# Fitting a minibinder to a bacterial dehydratase

How does a small protein grip a surface that is part oily, part charged and part bare backbone? Each needs a different partner, and burying a polar group without one is costly. That is the problem posed by this site on 3-hydroxydecanoyl-[acyl-carrier-protein] dehydratase from Yersinia pestis.

Target: MVDKRESYTKEDLEASGRGELFGAGGPPLPAGNMLMMDRIVKMIEDGGSHNKGYVEAELDINPDLWFFGCHFIGDPVMPGCLGLDAMWQLVGFYLGWLGGEGKGRALGVGEVKFTGQVLPDAKKVTYRINFKRVIMRKLIMGVADGEVLVDGKVIYTATDLKVGLFKDTNAF

Starting binder, 67 residues: SFDDLSDDELEEKVKKLFKLVRKILKENPDDKELHKKFENGAHLISDDGFYLLYFDDNGNIRVIRLS

Here is the predicted structure of the unmutated complex.
């Protein structure tokens, strides 16, 4: 049974990546360098802009983050794709928080806009996820709109982020 | 659109996506680059079809229509 907490520390999210947060059947977050947030600061069931669920998470930024060293040499910038993936990670996390079982798979996104960038001198990235639909049947799936902010300024928006949980996609 | 689909209709659409992915991989068993793209990419459902989203060697997002 999932302990539905309102916030999660870095240690909790790392435990999720090891399969140790939501039980053996729950969806893990990515581990290591692919974990794109340091904490979840707010989890609200049936909250957010559509009253269907809300998640807010943060990533602390500093120049030593792995992607600044390789993306790109002499021109460090956080890849936009990592921000998109972070939003999908959080959609999957919410489904697990509701007790959903399976492994997360991104199933879609609508319109994505990139209107700013995260540079090494930034302090904090914030992710905001507002759910529009949650299916908890044979199909376990979430649909949400998302925002990425750097130091309080919205730089990415995404509509209709879609994530499903599957025990075995080959059998689905 | 997705907003018009019932939960059962969405389930069937997801099943169709995964069936298509399995078919493509079965038909191309020796294409290592294709298998890597599908393994590492996102298998997407849109209003107008199915897509593969993957990241190229430069980290750029690429999208291929599957159907």
């Amino acid at each position: 049974m999932v302990d539905k907490r309102e916030s999660y520390t870095k240690e909790d999210l790392e435990a999720s990546g090891r399969g140790e947060l939501f039980g053996a059947g729950g969806p893990p977050l990515p581990a290591g360098n692919m974990l794109m947030m340091d904490r979840i600061v707010k989890m609200i069931e049936d909250g957010g802009s559509h009253n269907k669920g809300y998640v807010e998470a943060e990533l602390d930024i500093n120049p030593d983050l792995w992607f600044f060293g390789c993306h790109f040499i002499g021109d460090p910038v956080m890849p936009g794709c990592l921000g998109l993936d972070a939003m999908w990670q959080l959609v999957g996390f919410y489904l697990g928080w509701l007790g959903g079982e399976g492994k997360g798979r991104a199933l879609g996104v609508g319109e994505v806009k990139f209107t700013g960038q995260v540079l090494p001198d930034a302090k904090k990235v914030t992710y905001r996820i507002n759910f529009k639909r949650v299916i908890m049947r044979k199909l376990i799936m979430g649909v949400a709109d998302g925002e990425v902010l750097v130091d309080g300024k919205v730089i990415y928006t995404a509509t209709d982020l879609k994530v499903g949980l599957f025990k075995d996609t080959n059998a689905f | 659109s997705f907003d018009d689909l019932s939960d059962d209709e969405l389930e069937e659409k997801v099943k169709k996506l995964f069936k298509l992915v399995r078919k493509i991989l079965k038909e191309n068993p020796d294409d290592k680059e294709l298998h890597k793209k599908f393994e590492n990419g996102a298998h997407l459902i849109s209003d107008d079809g199915f897509y593969l989203l993957y990241f190229d060697d430069n980290g750029n997002i690429r999208v291929i229509r599957l159907s």

Every structure and outcome here comes from computer prediction, with nothing measured in an assay. Each trial makes its swaps in the binder's running best.

## Asp7 to Glu, Ile45 to Met

Is this variant predicted to outperform the starting design?

Prediction: Yes, and it becomes the running best.

On the binder's first helix, Glu7 keeps a salt bridge to target Arg137 but loses the one to Arg133. On its first strand, Met45 retains backbone pairing with target Leu107 and adds packing against Leu107 and Met141. The flexible, oily side chain may fit better, though either swap could be responsible.

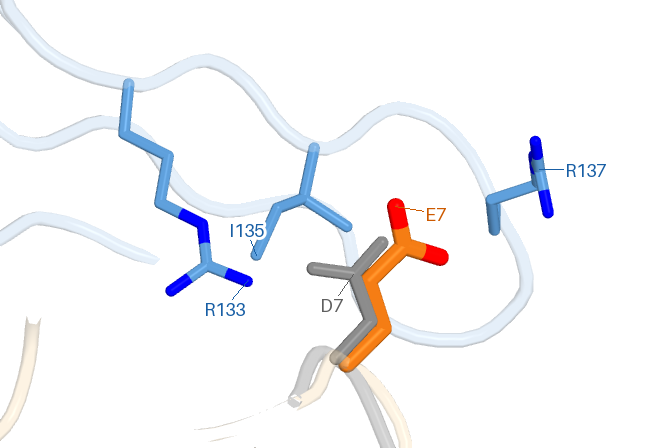
Asp7 to Glu beside target Arg133, Ile135 and Arg137, with the old side chain gray, the new orange and target residues blue. Here and below, any dashes link polar atoms that lie close in one sampled model; the description keeps to bonds found in a majority of the models.

## Phe2 to Ile, Arg22 to Tyr, Phe55 to Tyr

How does modelled affinity compare with the running best?

Prediction: It falls far short.

Binder Arg22, on the first helix, hydrogen-bonds to the backbone of target Thr169, Asn170 and Phe172; tyrosine merely grazes Asn170. The other swapped positions keep their contacts, making those lost bonds the likeliest cause.

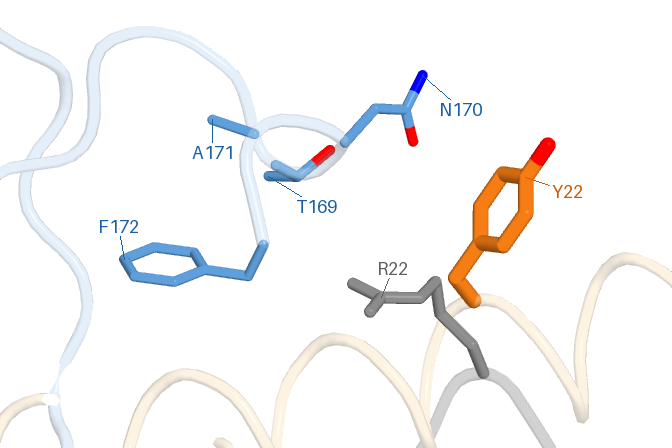
Arg22 to Tyr, with target Thr169, Asn170, Ala171 and Phe172.

## Phe2 to Ile, His43 to Trp, Ser46 to Lys

Should we expect tighter or weaker binding?

Prediction: Tighter, and all three swaps carry forward.

Where histidine only brushed the target, Trp43 lies against target Arg105 and pairs backbones with Ala106. Binder position 46, previously idle, now hydrogen-bonds to the backbone of target Val109, while Ile2 makes little contact. The gain plausibly comes from securing both ends of the binder's strand.

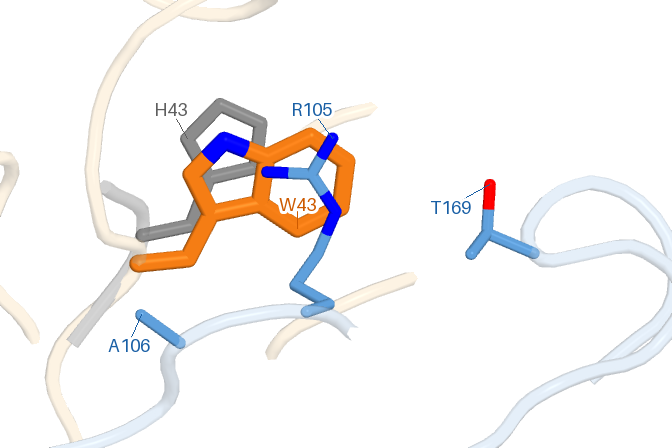
His43 to Trp, with target Arg105, Ala106 and Thr169.

## Lys13 to Leu, Phe55 to Leu

Does the modelled binder attach better than before?

Prediction: No, less well.

Binder position 13 has no lasting target contact either way. On the second strand, Phe55 touches target Cys81 and Leu84, but leucine reaches only Cys81, perhaps underfilling this hydrophobic patch.

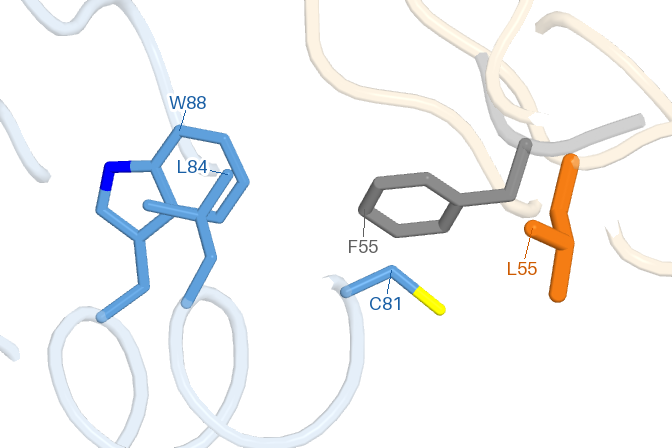
Phe55 to Leu, with target Cys81, Leu84 and Trp88.

## Asp3 to Asn, Arg22 to Leu, Glu39 to Asp

Do these swaps improve or spoil predicted binding?

Prediction: They spoil it.

Binder Asn3 trades a like-charge encounter with target Asp160 for hydrogen bonds to Asp160 and Lys162, and position 39 remains peripheral. Leu22, however, cannot donate arginine's hydrogen bonds and loses steady contact, which probably outweighs that relief.

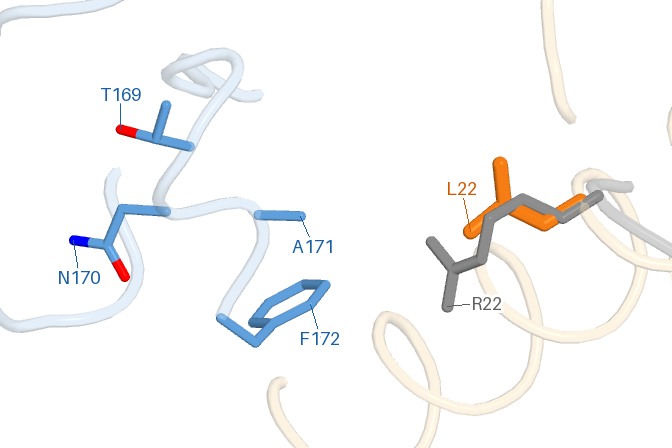
Arg22 to Leu, with target Thr169, Asn170 and Phe172.

## Trp43 to Ile, Asn58 to Asp

Is this variant expected to beat the running best?

Prediction: No, it does far worse.

The model finds no reliable binding arrangement, so the new contacts are unknown. The swaps remove the binder's ring against target Arg105 and put a charge on the loop that hydrogen-bonded to target His71.

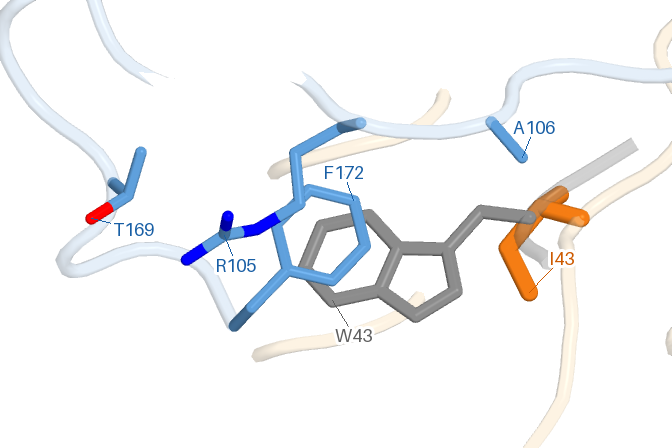
Trp43 to Ile, with target Arg105, Ala106, Thr169 and Phe172.

## Trp43 to Ile, Phe55 to Ile

Where does predicted affinity stand against the running best?

Prediction: Far below it.

Again the binder cannot be placed with confidence. Isoleucine suits strands, but probably cannot replace the broad aromatic faces that met target Arg105, Cys81 and Leu84.

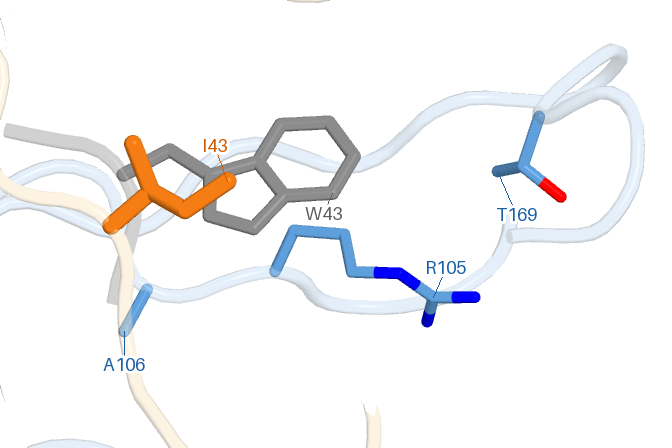
Trp43 to Ile, with target Arg105, Ala106 and Thr169.

## Glu7 to Asp, Trp43 to Leu

Is the computed grip firmer or looser?

Prediction: Much looser.

Binder Asp7 regains its salt bridge to target Arg133. Leu43 keeps backbone pairing but leaves target Arg105 for Phe172, and contacts with Phe172 shift along the binder's first helix. This rearrangement suggests that the tryptophan helps position the interface.

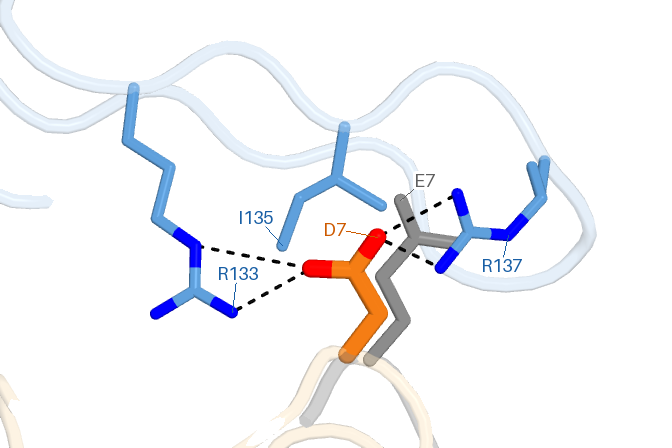
Glu7 to Asp, with target Arg133, Ile135 and Arg137.

## Met45 to Ser, Phe55 to Ile, Asn58 to Asp

Is attachment predicted to improve?

Prediction: No, it worsens greatly.

No convincing complex emerges. Serine lacks the oily reach of binder Met45 toward target Leu107, but the simultaneous changes facing target Cys81 and His71 prevent assigning blame.

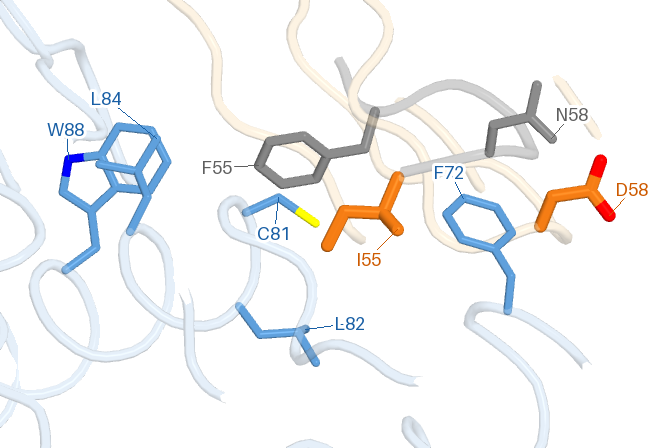
Phe55 to Ile and Asn58 to Asp, with target Phe72, Cys81 and Leu84.

## Phe18 to Trp, Trp43 to Gln, Leu44 to Ser

Do these swaps help or harm modelled binding?

Prediction: They harm it badly.

The binder's placement becomes uncertain. Its Phe18 nestled among target Leu107, Phe166, Thr169 and Phe172, where tryptophan may be too bulky. The polar strand swaps also remove surface that met target Arg105 and Gly108.

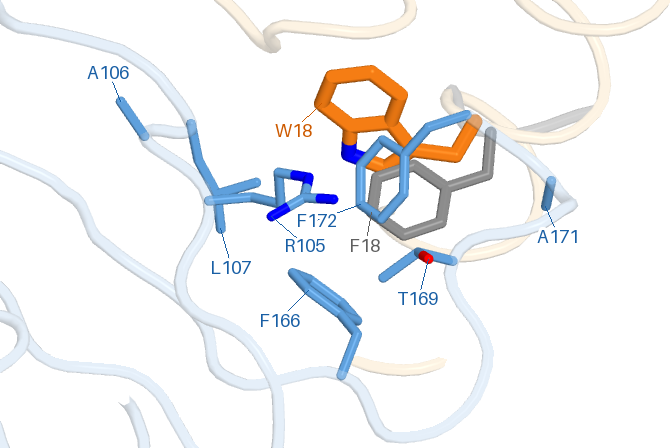
Phe18 to Trp, with target Leu107, Phe166, Thr169 and Phe172.

## Leu5 to Val, Arg22 to Val, Glu39 to Trp

Does this variant surpass the running best in the model?

Prediction: No, it trails by a wide margin.

There is no dependable complex to inspect. Valine cannot make binder Arg22's side-chain hydrogen bonds, though the swaps near target Arg133 and Arg105 may also matter.

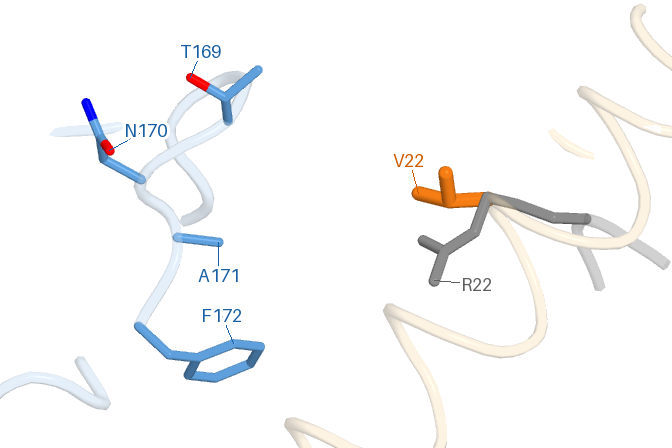
Arg22 to Val, with target Thr169, Asn170 and Phe172.

## Met45 to Thr, Lys46 to Asp, Phe55 to Ile

How does expected affinity compare?

Prediction: It is far lower.

The model settles on no clear arrangement. Aspartate cannot donate a hydrogen bond to target Val109 as binder Lys46 could, and both other swaps shrink hydrophobic side chains at the interface.

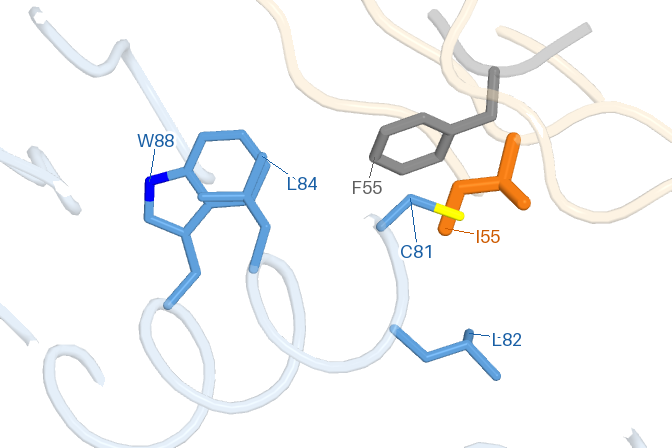
Phe55 to Ile, with target Cys81, Leu84 and Trp88.

## Glu11 to Arg, Leu44 to Pro, Leu53 to Val

Is predicted binding stronger or weaker?

Prediction: Much weaker.

No trustworthy fit appears. Proline lacks a backbone NH and may distort the binder's pairing strand. Arginine also brings positive charge toward target Lys138, and valine offers less reach toward target Trp88.

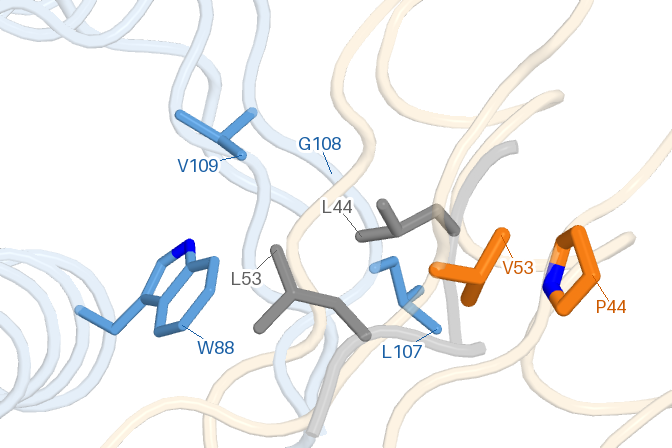
Leu44 to Pro and Leu53 to Val overlaid on the earlier design's pose, with target Trp88, Leu107, Gly108 and Val109.

## Arg22 to Tyr, Leu53 to Met, Ile61 to Phe

Does the binder hold on better in the model?

Prediction: No, far less well.

Binder Phe61 gains contact with target Cys81 and Leu84, but its neighbor Phe55 loses Leu84, and Met53 scarcely reaches target Trp88. Tyr22 hydrogen-bonds only to target Thr169, apparently a poor substitute for arginine's network.

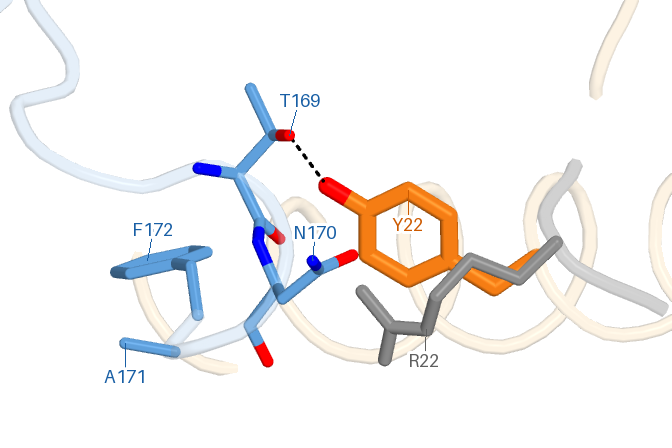
Arg22 to Tyr, with target Thr169, Asn170 and Phe172.

## Arg22 to Val, Trp43 to Tyr

Does this pair raise or lower predicted affinity?

Prediction: It lowers it sharply.

Binder Val22 has no stable target contact. Tyr43 loses the packing on target Arg105 and pairs with Gly108 instead of Ala106. An aromatic ring alone may not suffice, though the valine confounds that reading.

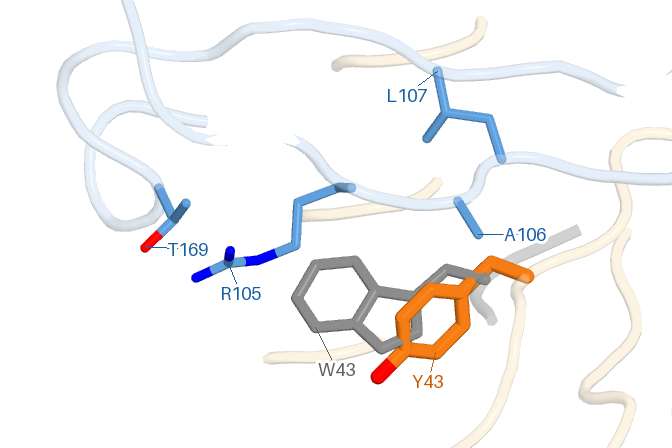
Trp43 to Tyr, with target Arg105, Ala106 and Leu107.

## Asp3 to Ala, Phe38 to Ala

Is this variant predicted to outdo the running best?

Prediction: No, it is far behind.

The binder has no assured placement, which the old contacts do not explain: its Asp3 sat near like-charged target Asp160, and its Phe38 hardly met Arg105. Perhaps Phe38 supports the binder's own fold.

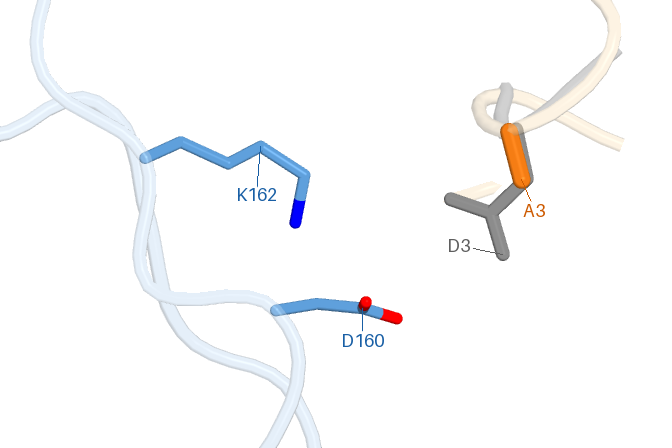
Asp3 to Ala, with target Asp160 and Lys162.

## Leu5 to Arg, Glu7 to His, Leu10 to Tyr

How does computed affinity measure up?

Prediction: It falls well short.

Binder Tyr10 adds packing on target Ile135, but Arg5 loses the backbone hydrogen bond to target Arg133, and His7 replaces a salt bridge with hydrogen bonds. Making the binder more positive beside target arginines is plausibly costly.

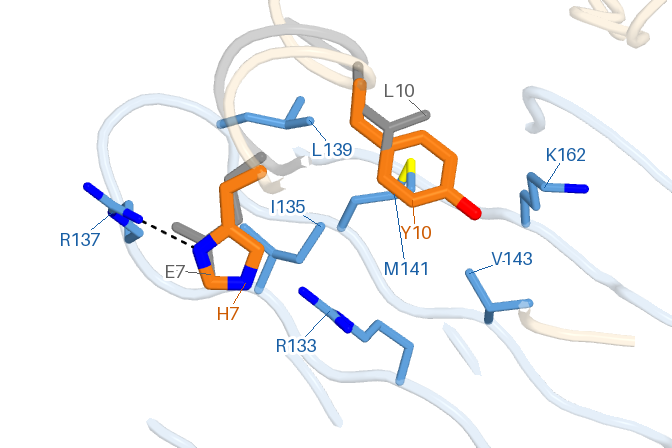
Glu7 to His and Leu10 to Tyr, with target Arg133, Ile135, Arg137 and Met141.

## Glu11 to Met, Leu17 to Met, Gly59 to Phe

Should binding be firmer or looser in the model?

Prediction: Firmer, making this the new running best.

On the binder's third strand, Gly59 only skimmed target Cys81; phenylalanine nestles against Trp66, His71, Pro79, Cys81 and Leu82. Binder Met11 adds contact with target Leu139, while position 17 stays marginal. Filling the largely hydrophobic patch seems the main gain, although no variant isolates it.

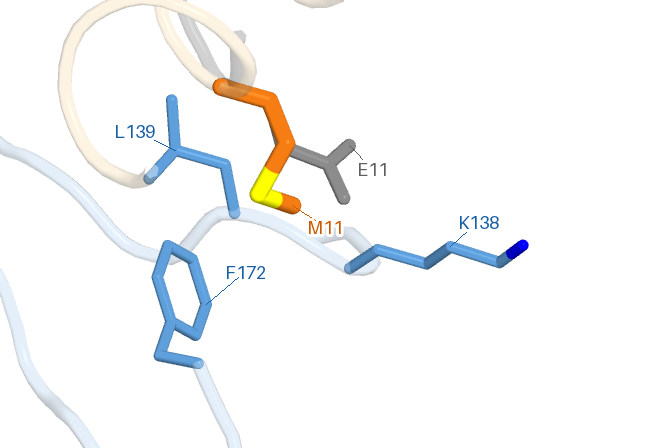
Glu11 to Met, with target Lys138, Leu139 and Phe172.

## Ser6 to Asp, Phe38 to His, Glu39 to Ala

Is the binder expected to attach better?

Prediction: No, much less well.

Binder Asp6 gains no salt bridge to target Arg133. In the running best, second-helix positions 38 and 39 hydrogen-bond through their backbone to target Arg105. Both lose contact, suggesting that their side chains help position the helix.

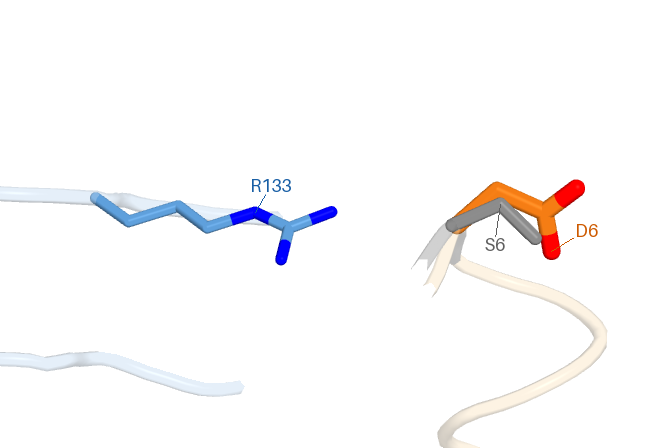
Ser6 to Asp, with target Arg133.

## The overall best design

The best design combines Ile2, Glu7, Met11, Met17, Trp43, Met45, Lys46 and Phe59. It is predicted to bind far better than the start, with a confidently modelled interface.

Final binder: SIDDLSEDELMEKVKKMFKLVRKILKENPDDKELHKKFENGAWLMKDDGFYLLYFDDNFNIRVIRLS

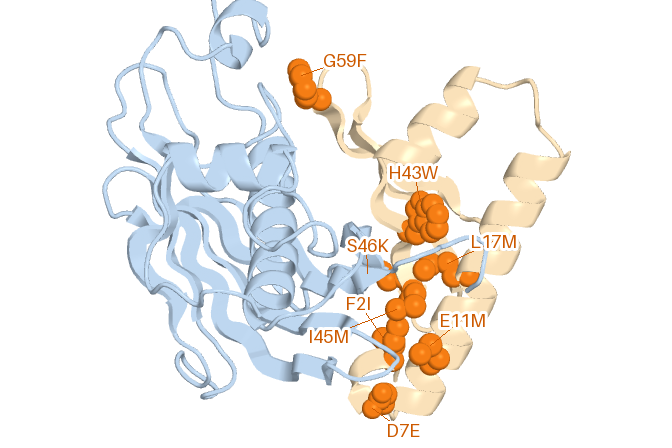
The final complex, with the target pale blue, the binder pale orange and changed side chains as orange spheres.

## What this target wants

Because swaps came in groups, individual preferences are inferences. The predictions favor a binder strand paired along target Ala106 and Leu107, with tryptophan at 43 against target Arg105, methionine at 45 against Leu107, and lysine at 46 reaching Val109's backbone.

They also favor binder phenylalanines at 55 and 59 around target Cys81, and hydrophobic residues at 11, 14 and 18 against target Phe172. At the edges, binder Arg22 supplies hydrogen bonds to the target's tail, and an acidic residue at 7 complements target Arg137.

The predictions argue against replacing binder Arg22, Trp43 or Phe38, shrinking Phe55, putting proline or small polar residues in the pairing strand, or adding positive charge beside the target's basic loop.